How can one small protein surface satisfy both oily side chains, which favor burial, and charged or polar ones, which need partners when they give up water? That is the problem posed by this site on a DUF4367 domain-containing protein from Bacillota, where both kinds lie close together across helix, strand and loop. Our binder is a nanobody. Every structure and outcome here comes from computation, so treat each as a plausible guess that no experiment has checked.

The target, possibly one domain of the full protein: MGTYVEKPSLKVDWEQYADHATNDSMVKRGINQEMVDSYVANGKALSQGNGKYAFVSRDGVAVVTSNGKLVTTWSSANFDANMLEIVDKLFGKGK

The starting nanobody: DVQLQASGGGSVQAGGSLRLSCVASQNISDMDYMGWYRQVPGSQRERVALIFEDIILYAGSVEGRFTISRDNAKNSIYLQMNNLKPEDSAVYYCRALADGNYWGQGTQVTVSS

Predicted structure:
Amino acid sequence: MGTYVEKPSLKVDWEQYADHATNDSMVKRGINQEMVDSYVANGKALSQGNGKYAFVSRDGVAVVTSNGKLVTTWSSANFDANMLEIVDKLFGKGK
Amino acid sequence: DVQLQASGGGSVQAGGSLRLSCVASQNISDMDYMGWYRQVPGSQRERVALIFEDIILYAGSVEGRFTISRDNAKNSIYLQMNNLKPEDSAVYYCRALADGNYWGQGTQVTVSS
């Protein structure tokens, strides 16, 4: 059973932290900054207690540090069976 | 490239406990998710437990008896296995998903009645 946290007012700091490696990984996965911002804005925030938050939505996931650095992201097009089950457990059988 | 080393298997009587450990060669905070799977000869590997950030999934047959946990400082995940049953006997595998799918070597758990 995972732990939900109150949604923090956290967003990715694209100006400070977006680098070539991050951008290349996003492009390879078909993801742009607007999509990531949507995942953070609309997703349920989950925490490991180590200064990182996973923002999980039906459309994708963004993992962001407390200071606004994007760690990783992937869209629902890239969800495997485990991620689909995780999303179903978080949101229920969604409409 | 991630290397995973699972350990902690062994033989135990029904009702006993074991704790499995899996050490990763890279920071586990960089993985998408990690988990434990098990396999009985002649069957496919089945998911036993999975940890993704704060979300934990358990197979129904082990829920309430097994606990997955993570220690980022030791680059490790664990599976605490309580109230073991003969049907829990299997080879247990640690798994990590990152830019690829990585499996550890299996560790045998044998539960005698």

Numbering runs sequentially along each chain, with no antibody scheme. Replacements are always in the binder, and each design is built on and compared with the best design so far, initially the starting nanobody.

What does Ile55Val/Leu57Tyr/Leu97Tyr do? In CDR2, Ile55 rests on the target's Ile86 and Leu90, and Leu57 on its Glu85 and Ile86. In CDR3, Leu97 grazes the target's Asp80.

Prediction: Binding is weaker, and the nanobody finds no reliable placement, so new contacts cannot be read. A shorter side chain beside a bulkier one may fit the helix poorly.

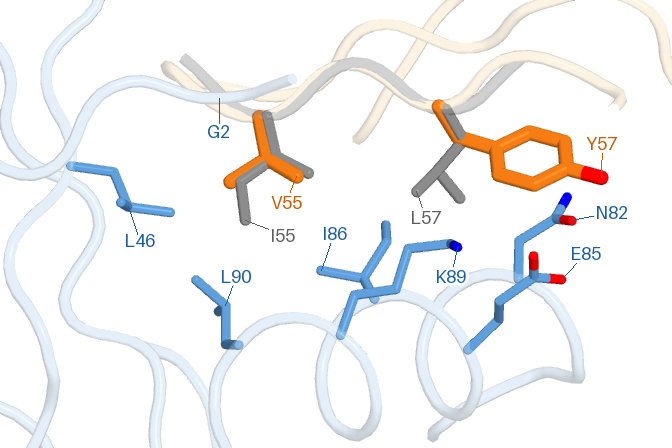
Ile55Val and Leu57Tyr on the earlier pose near the target's Glu85, Ile86 and Leu90, with old side chains gray, new ones orange and target residues blue. In every panel, a dashed line is a polar contact in that particular model; the discussion ignores those that don't recur across predictions.

What about Tyr33Arg/Phe52Leu? Tyr33, in CDR1, hydrogen-bonds to the target's Asp80 and Asn82 and lies against both and Met83. Phe52, in CDR2, nestles among the target's Val56, Trp74, Met83 and Ile86.

Prediction: This design binds more weakly, with an uncertain pose. Two well-connected rings disappear together, and either loss could matter.

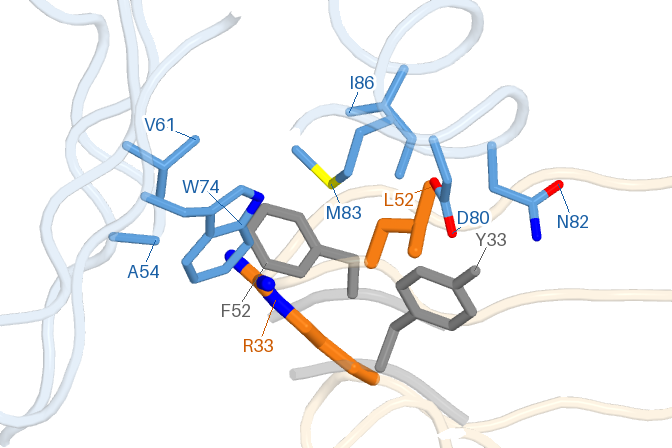
Phe52Leu and Tyr33Arg, overlaid on the earlier pose near the target's Trp74, Asp80, Asn82 and Met83.

How does Ser29Ala/Leu50Glu fare? Ser29, in CDR1, brushes the target's Asn50 and Lys52, while Leu50, in CDR2, leans on its Asn82.

Prediction: Binding weakens and no dependable pose emerges. Glutamate at 50 may pay for leaving water without finding a positive partner.

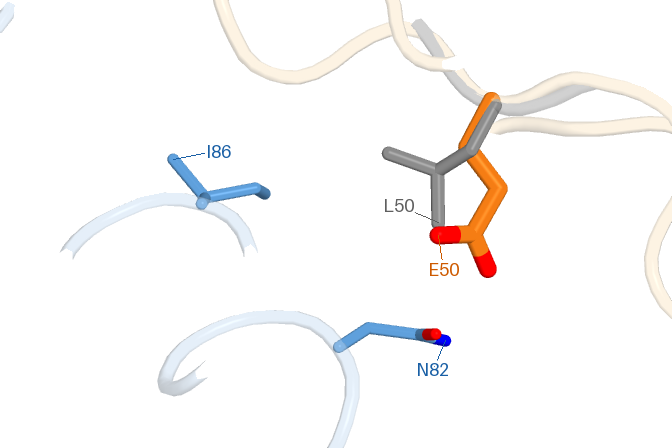
Leu50Glu, overlaid on the earlier pose beside the target's Asn82 and Ile86.

Suppose we make Asp54Tyr/Leu57Asn? Asp54, in CDR2, only skims the target's Gly2, Thr3, Leu46 and Ser47, and Leu57 covers its Glu85 and Ile86.

Prediction: Weaker binding follows, without a settled placement. Tyrosine may crowd the loop, or asparagine may cover the helix less well than leucine.

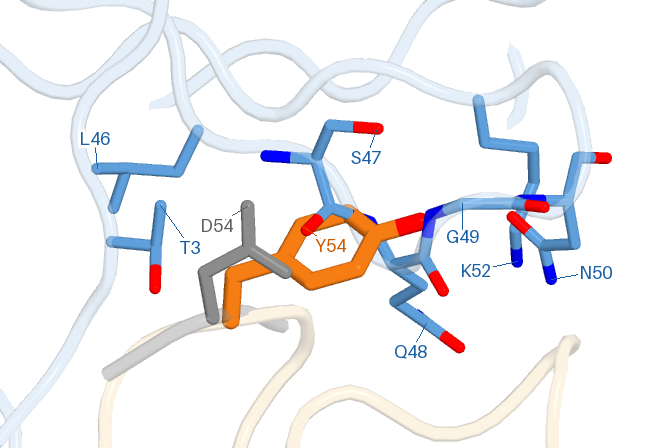
Asp54Tyr, overlaid on the earlier pose near the target's Leu46, Ser47 and Gln48.

Where does Leu50His/Asp54Pro/Tyr58Leu lead? All three lie in CDR2: Leu50 meets the target's Asn82, Asp54 lightly touches the region around its Ser47, and Tyr58 has no lasting contact.

Prediction: The nanobody binds more weakly and its position is unclear. Proline restricts the backbone and removes its amide hydrogen, which could distort the loop, though the other replacements may contribute.

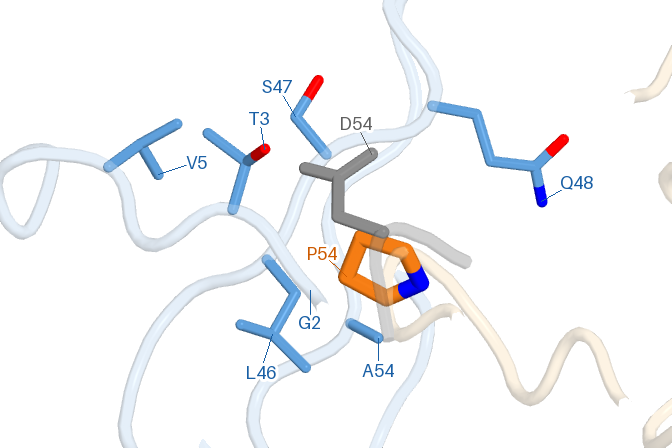
Asp54Pro, overlaid on the earlier pose near the target's Thr3, Leu46 and Ser47.

What should we expect from Ser29Glu/Tyr33Arg? Ser29 sits at the fringe, by the target's Asn50 and Lys52, and Tyr33 bonds to its Asp80 and Asn82.

Prediction: Binding is weaker, with no trustworthy pose. Both new charges have opposite charges nearby, but a flexible arginine probably cannot reproduce the flat face and placed hydroxyl of tyrosine.

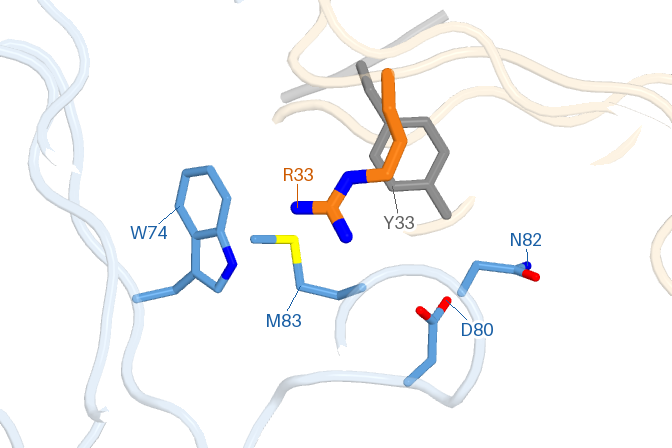
Tyr33Arg beside the target's Trp74, Asp80, Asn82 and Met83.

What happens with Tyr33Phe/Leu97Ala? This removes the hydroxyl from Tyr33, the partner of the target's Asp80 and Asn82, and shortens Leu97, which hardly reaches Asp80.

Prediction: Binding weakens, and the pose is unresolved. Since the ring survives, the missing hydroxyl is a reasonable suspect, although alanine's effect is not separated out.

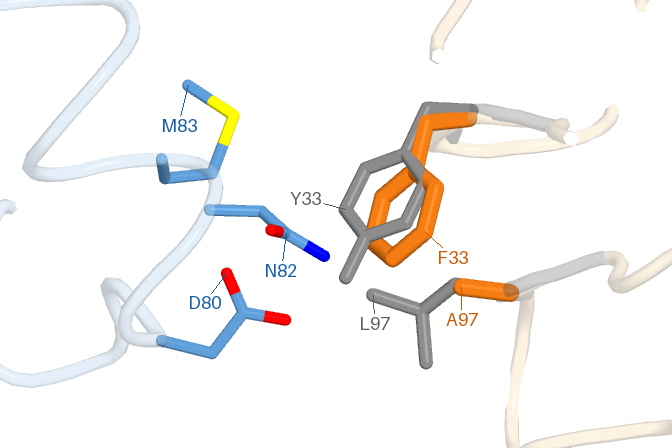
Tyr33Phe and Leu97Ala, overlaid on the earlier pose near the target's Asp80, Asn82 and Met83.

And Tyr33Ser/Asp99Asn? Tyr33 both packs and hydrogen-bonds at the target's Asp80 and Asn82, whereas Asp99, in CDR3, makes no steady contact.

Prediction: The result is weaker binding and no firm placement. Serine offers a hydroxyl, but probably holds it too near the backbone to reach the same partners.

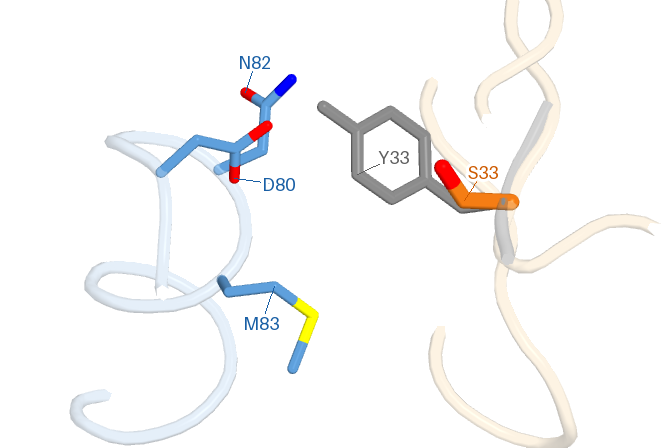
Tyr33Ser, overlaid on the earlier pose near the target's Asp80, Asn82 and Met83.

What comes of Leu57Gln/Asp99Leu? Leu57 lies on the target's Glu85 and Ile86, and Asp99 has no regular partner.

Prediction: This pair weakens binding and leaves the pose in doubt. Glutamine may be a poorer cover for the helix, or leucine may alter CDR3.

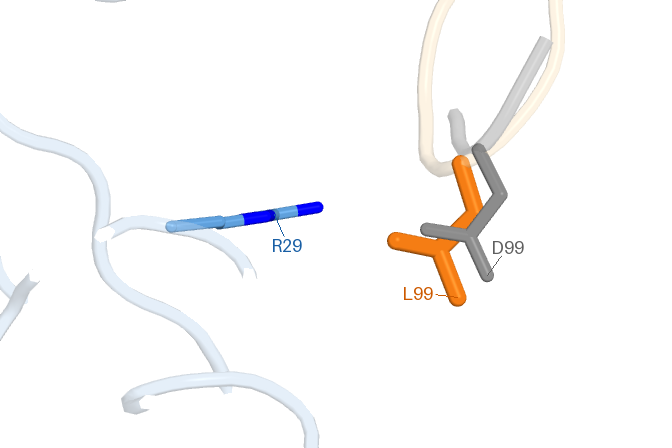
Asp99Leu, overlaid on the earlier pose with the target's Arg29.

How about Phe52Ala/Glu53Asp? Phe52 fills the space by the target's Val56, Trp74, Met83 and Ile86. Its neighbor Glu53 lies across the target's Leu46, Gln48 and Ala54, hydrogen-bonding to Gln48.

Prediction: Binding is weaker, with no convincing pose. Alanine probably leaves a hydrophobic gap, while aspartate keeps the charge with less reach.

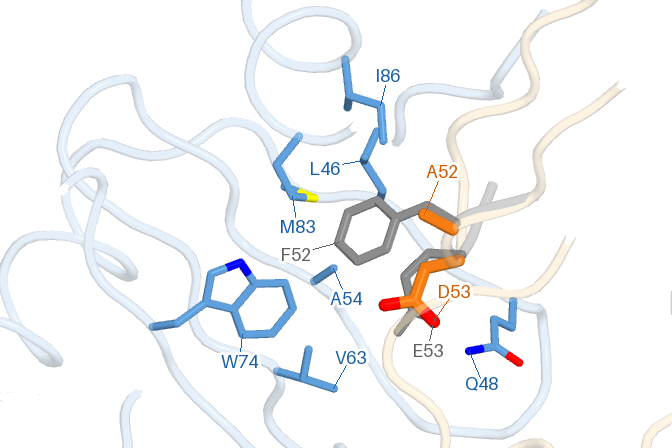
Phe52Ala and Glu53Asp, overlaid on the earlier pose near the target's Leu46, Gln48, Trp74 and Ile86.

What does Tyr33Lys/Phe52Tyr bring? Tyr33 engages the target's Asp80, Asn82 and Met83, and Phe52 shares Met83 while also meeting Val56, Trp74 and Ile86.

Prediction: It brings weaker binding and an ill-defined placement. Lysine gives up the ring at 33, and the added hydroxyl at 52 may lack a partner in such oily surroundings.

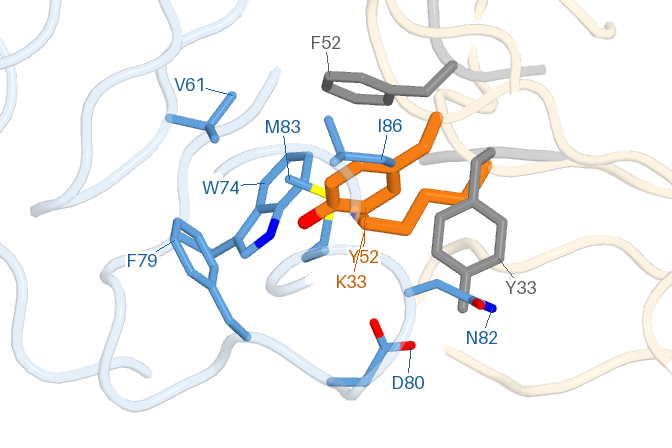
Phe52Tyr and Tyr33Lys, overlaid on the earlier pose near the target's Trp74, Asp80, Met83 and Ile86.

What follows from Asp32Gln/Leu97Lys? Asp32, in CDR1, rests against the target's Trp74, and Leu97 just brushes its Asp80.

Prediction: Binding is much stronger, and this becomes the best design so far. Gln32 still rests on Trp74, Lys97 only grazes Asp80, and the binder's Leu57 loses contact with the target's Ile86, so the contacts explain little. Removing a negative charge and adding a positive one near Asp80 may help, but neither replacement can be credited alone.

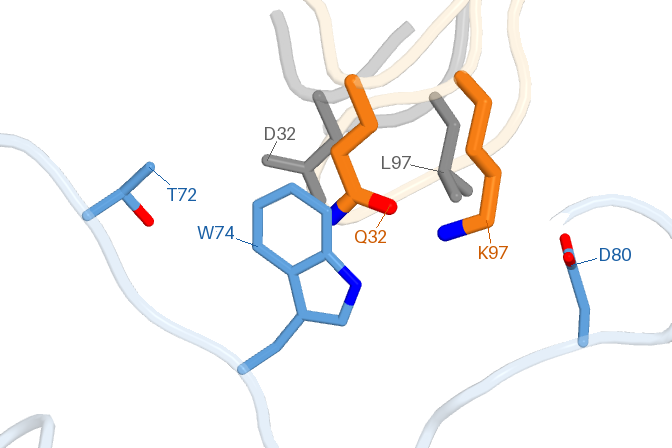
Asp32Gln and Leu97Lys near the target's Thr72, Trp74 and Asp80.

From there, what does Asp30Leu/Lys97Arg do? Asp30, in CDR1, forms a salt bridge with the target's Lys52, while Lys97 is at the edge of its Asp80.

Prediction: Binding strengthens, and both replacements carry forward. Leu30 gives up the bridge and settles on the target's Val71, while Arg97 packs against Asp80 and forms a salt bridge with it. Arginine's broad charged tip plausibly meets the carboxylate better than lysine's does. The binder also gains hydrogen bonds from Ser29 to the target's Gln48 and from Gln32 to its Asn78 backbone, so the benefit may be shared.

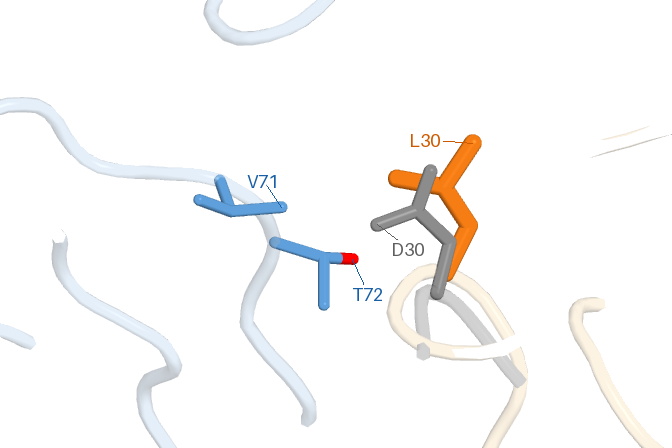
Asp30Leu near the target's Val71 and Thr72, with the previous binder overlaid on the new pose.

How does Phe52Pro/Arg97Leu turn out? Phe52 now sits among the target's Val56, Val61, Met83 and Ile86, and Arg97 pairs with its Asp80.

Prediction: Binding is far weaker, and no reliable pose remains. The design surrenders a ring in the hydrophobic patch and a charge partner together, and proline may also bend CDR2.

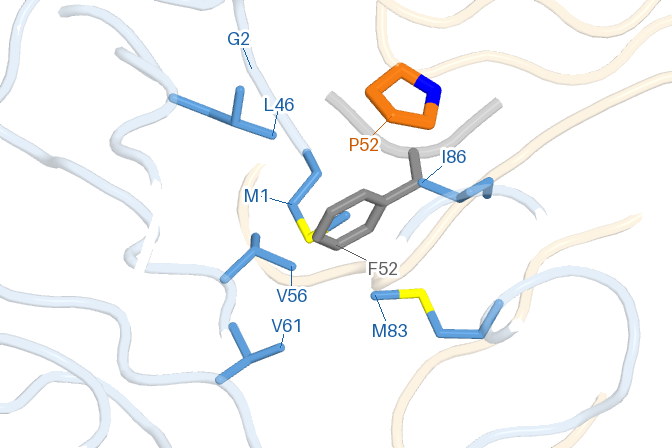
Phe52Pro among the target's Val56, Val61, Met83 and Ile86.

What about Leu30Asp/Glu53Phe/Ile55Leu? Leu30 touches the target's Val71. Glu53 lies over its Leu46, Gln48 and Ala54, bonding to Gln48, and Ile55 meets its Ile86, Lys89 and Leu90.

Prediction: Stronger binding makes this the best design so far. Asp30 regains the bridge to the target's Lys52. Phe53 loses the hydrogen bond but spreads over the target's Leu46, Ser47, Gln48, Lys52, Tyr53, Ala54 and Val63, and Leu55 reaches Leu46 while keeping Ile86 and Leu90. The binder's Ser29 now bonds through its backbone to Gln48 and Lys52, though Gln32 loses its bond. A ring probably suits this largely nonpolar strand surface better than a carboxylate, but the three replacements share the result.

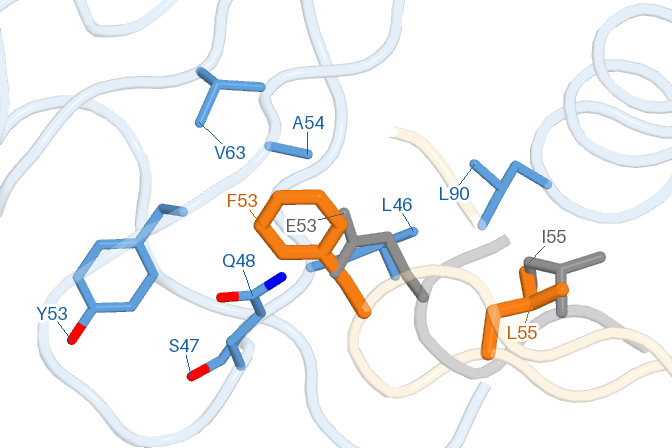
Glu53Phe and Ile55Leu near the target's Leu46, Gln48, Ala54, Val63 and Leu90.

What is the effect of Ser29Thr/Ile56Ala/Asp99Gly? Ser29 uses its backbone to bond to the target's Gln48 and Lys52. Neither Ile56, in CDR2, nor Asp99 touches the target consistently.

Prediction: Binding is essentially unchanged, so the replacements are not kept. Thr29 preserves the backbone bonds and adds packing on Gln48, Ala56 skims the target's Lys89, and Gly99 stays out of contact. These side chains seem peripheral in this design.

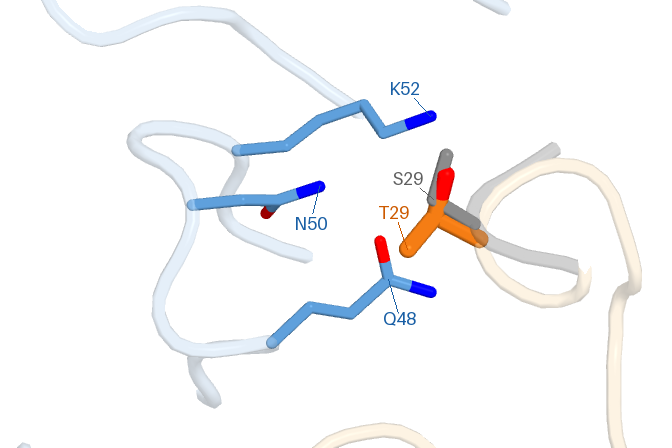
Ser29Thr beside the target's Gln48, Asn50 and Lys52.

What does Asp30Arg/Tyr33Phe/Asp54Phe do? Asp30 pairs with the target's Lys52, and Tyr33 bonds to its Asp80 and Asn82. Asp54 now packs against the target's Leu46 and Ser47, hydrogen-bonding to the Ser47 backbone through both side chain and backbone.

Prediction: Binding becomes much weaker. Arg30 loses the bridge and merely brushes the target's Val71, Phe33 keeps its packing without the hydrogen bonds, and Phe54 lies on the target's Ser47, Gln48 and Gly49 with no bond to Ser47. The binder's Ser29 loses its backbone bonds too. Although Arg97 adds a bond to the target's Asn78 backbone, the combined loss of polar pairings probably outweighs it.

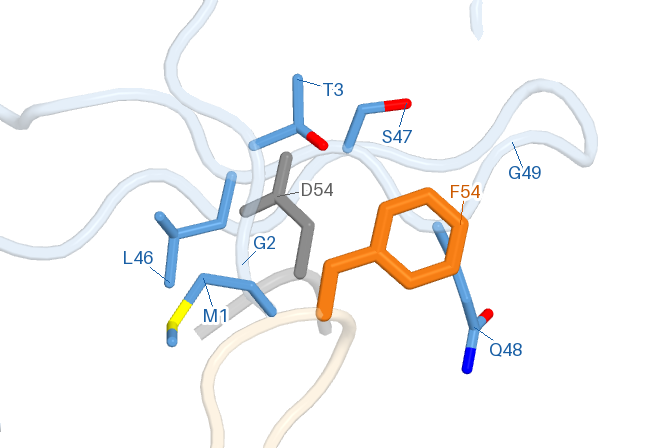
Asp54Phe near the target's Leu46, Ser47, Gln48 and Gly49.

The best design overall is therefore the one reached with Leu30Asp/Glu53Phe/Ile55Leu. It differs from the start by Asp32Gln/Glu53Phe/Ile55Leu/Leu97Arg, and has far stronger predicted binding and a confidently modelled interface.

Its sequence: DVQLQASGGGSVQAGGSLRLSCVASQNISDMQYMGWYRQVPGSQRERVALIFFDLILYAGSVEGRFTISRDNAKNSIYLQMNNLKPEDSAVYYCRARADGNYWGQGTQVTVSS

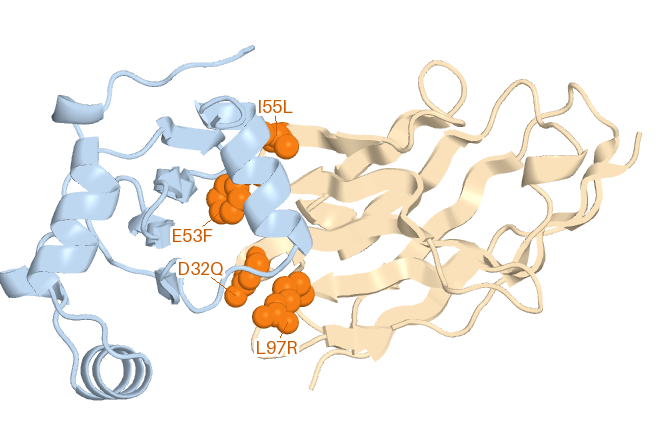
The final complex, with the target pale blue, the binder pale orange and side chains that differ from the start shown as orange spheres.

So what does this target want? The predictions favor a hydrophobic center supplied by CDR2: phenylalanine at binder position 52 against the target's Val56, Trp74, Met83 and Ile86, another at 53 across the strands around Leu46, Ala54 and Val63, and leucines at 55 and 57 along the helix.

Around that center they favor matched polar groups. The binder's Tyr33 bonds to the target's Asp80 and Asn82, Arg97 pairs with Asp80, and neutral Gln32 rests on Trp74. The binder's Asp54 holds the target's Ser47 backbone, and Asp30 pairs with Lys52, although a design with leucine at 30 also improved. The framework's Tyr37 and Arg47, never varied, bond to the target's Asn82, and Arg47 also pairs with Glu85.

The predictions discourage replacing Tyr33 or Phe52, putting polar side chains at 50 or 57, placing a ring or proline at 54, and leaving 97 uncharged. Because replacements always came in groups, each of these preferences is an inference from the overall pattern.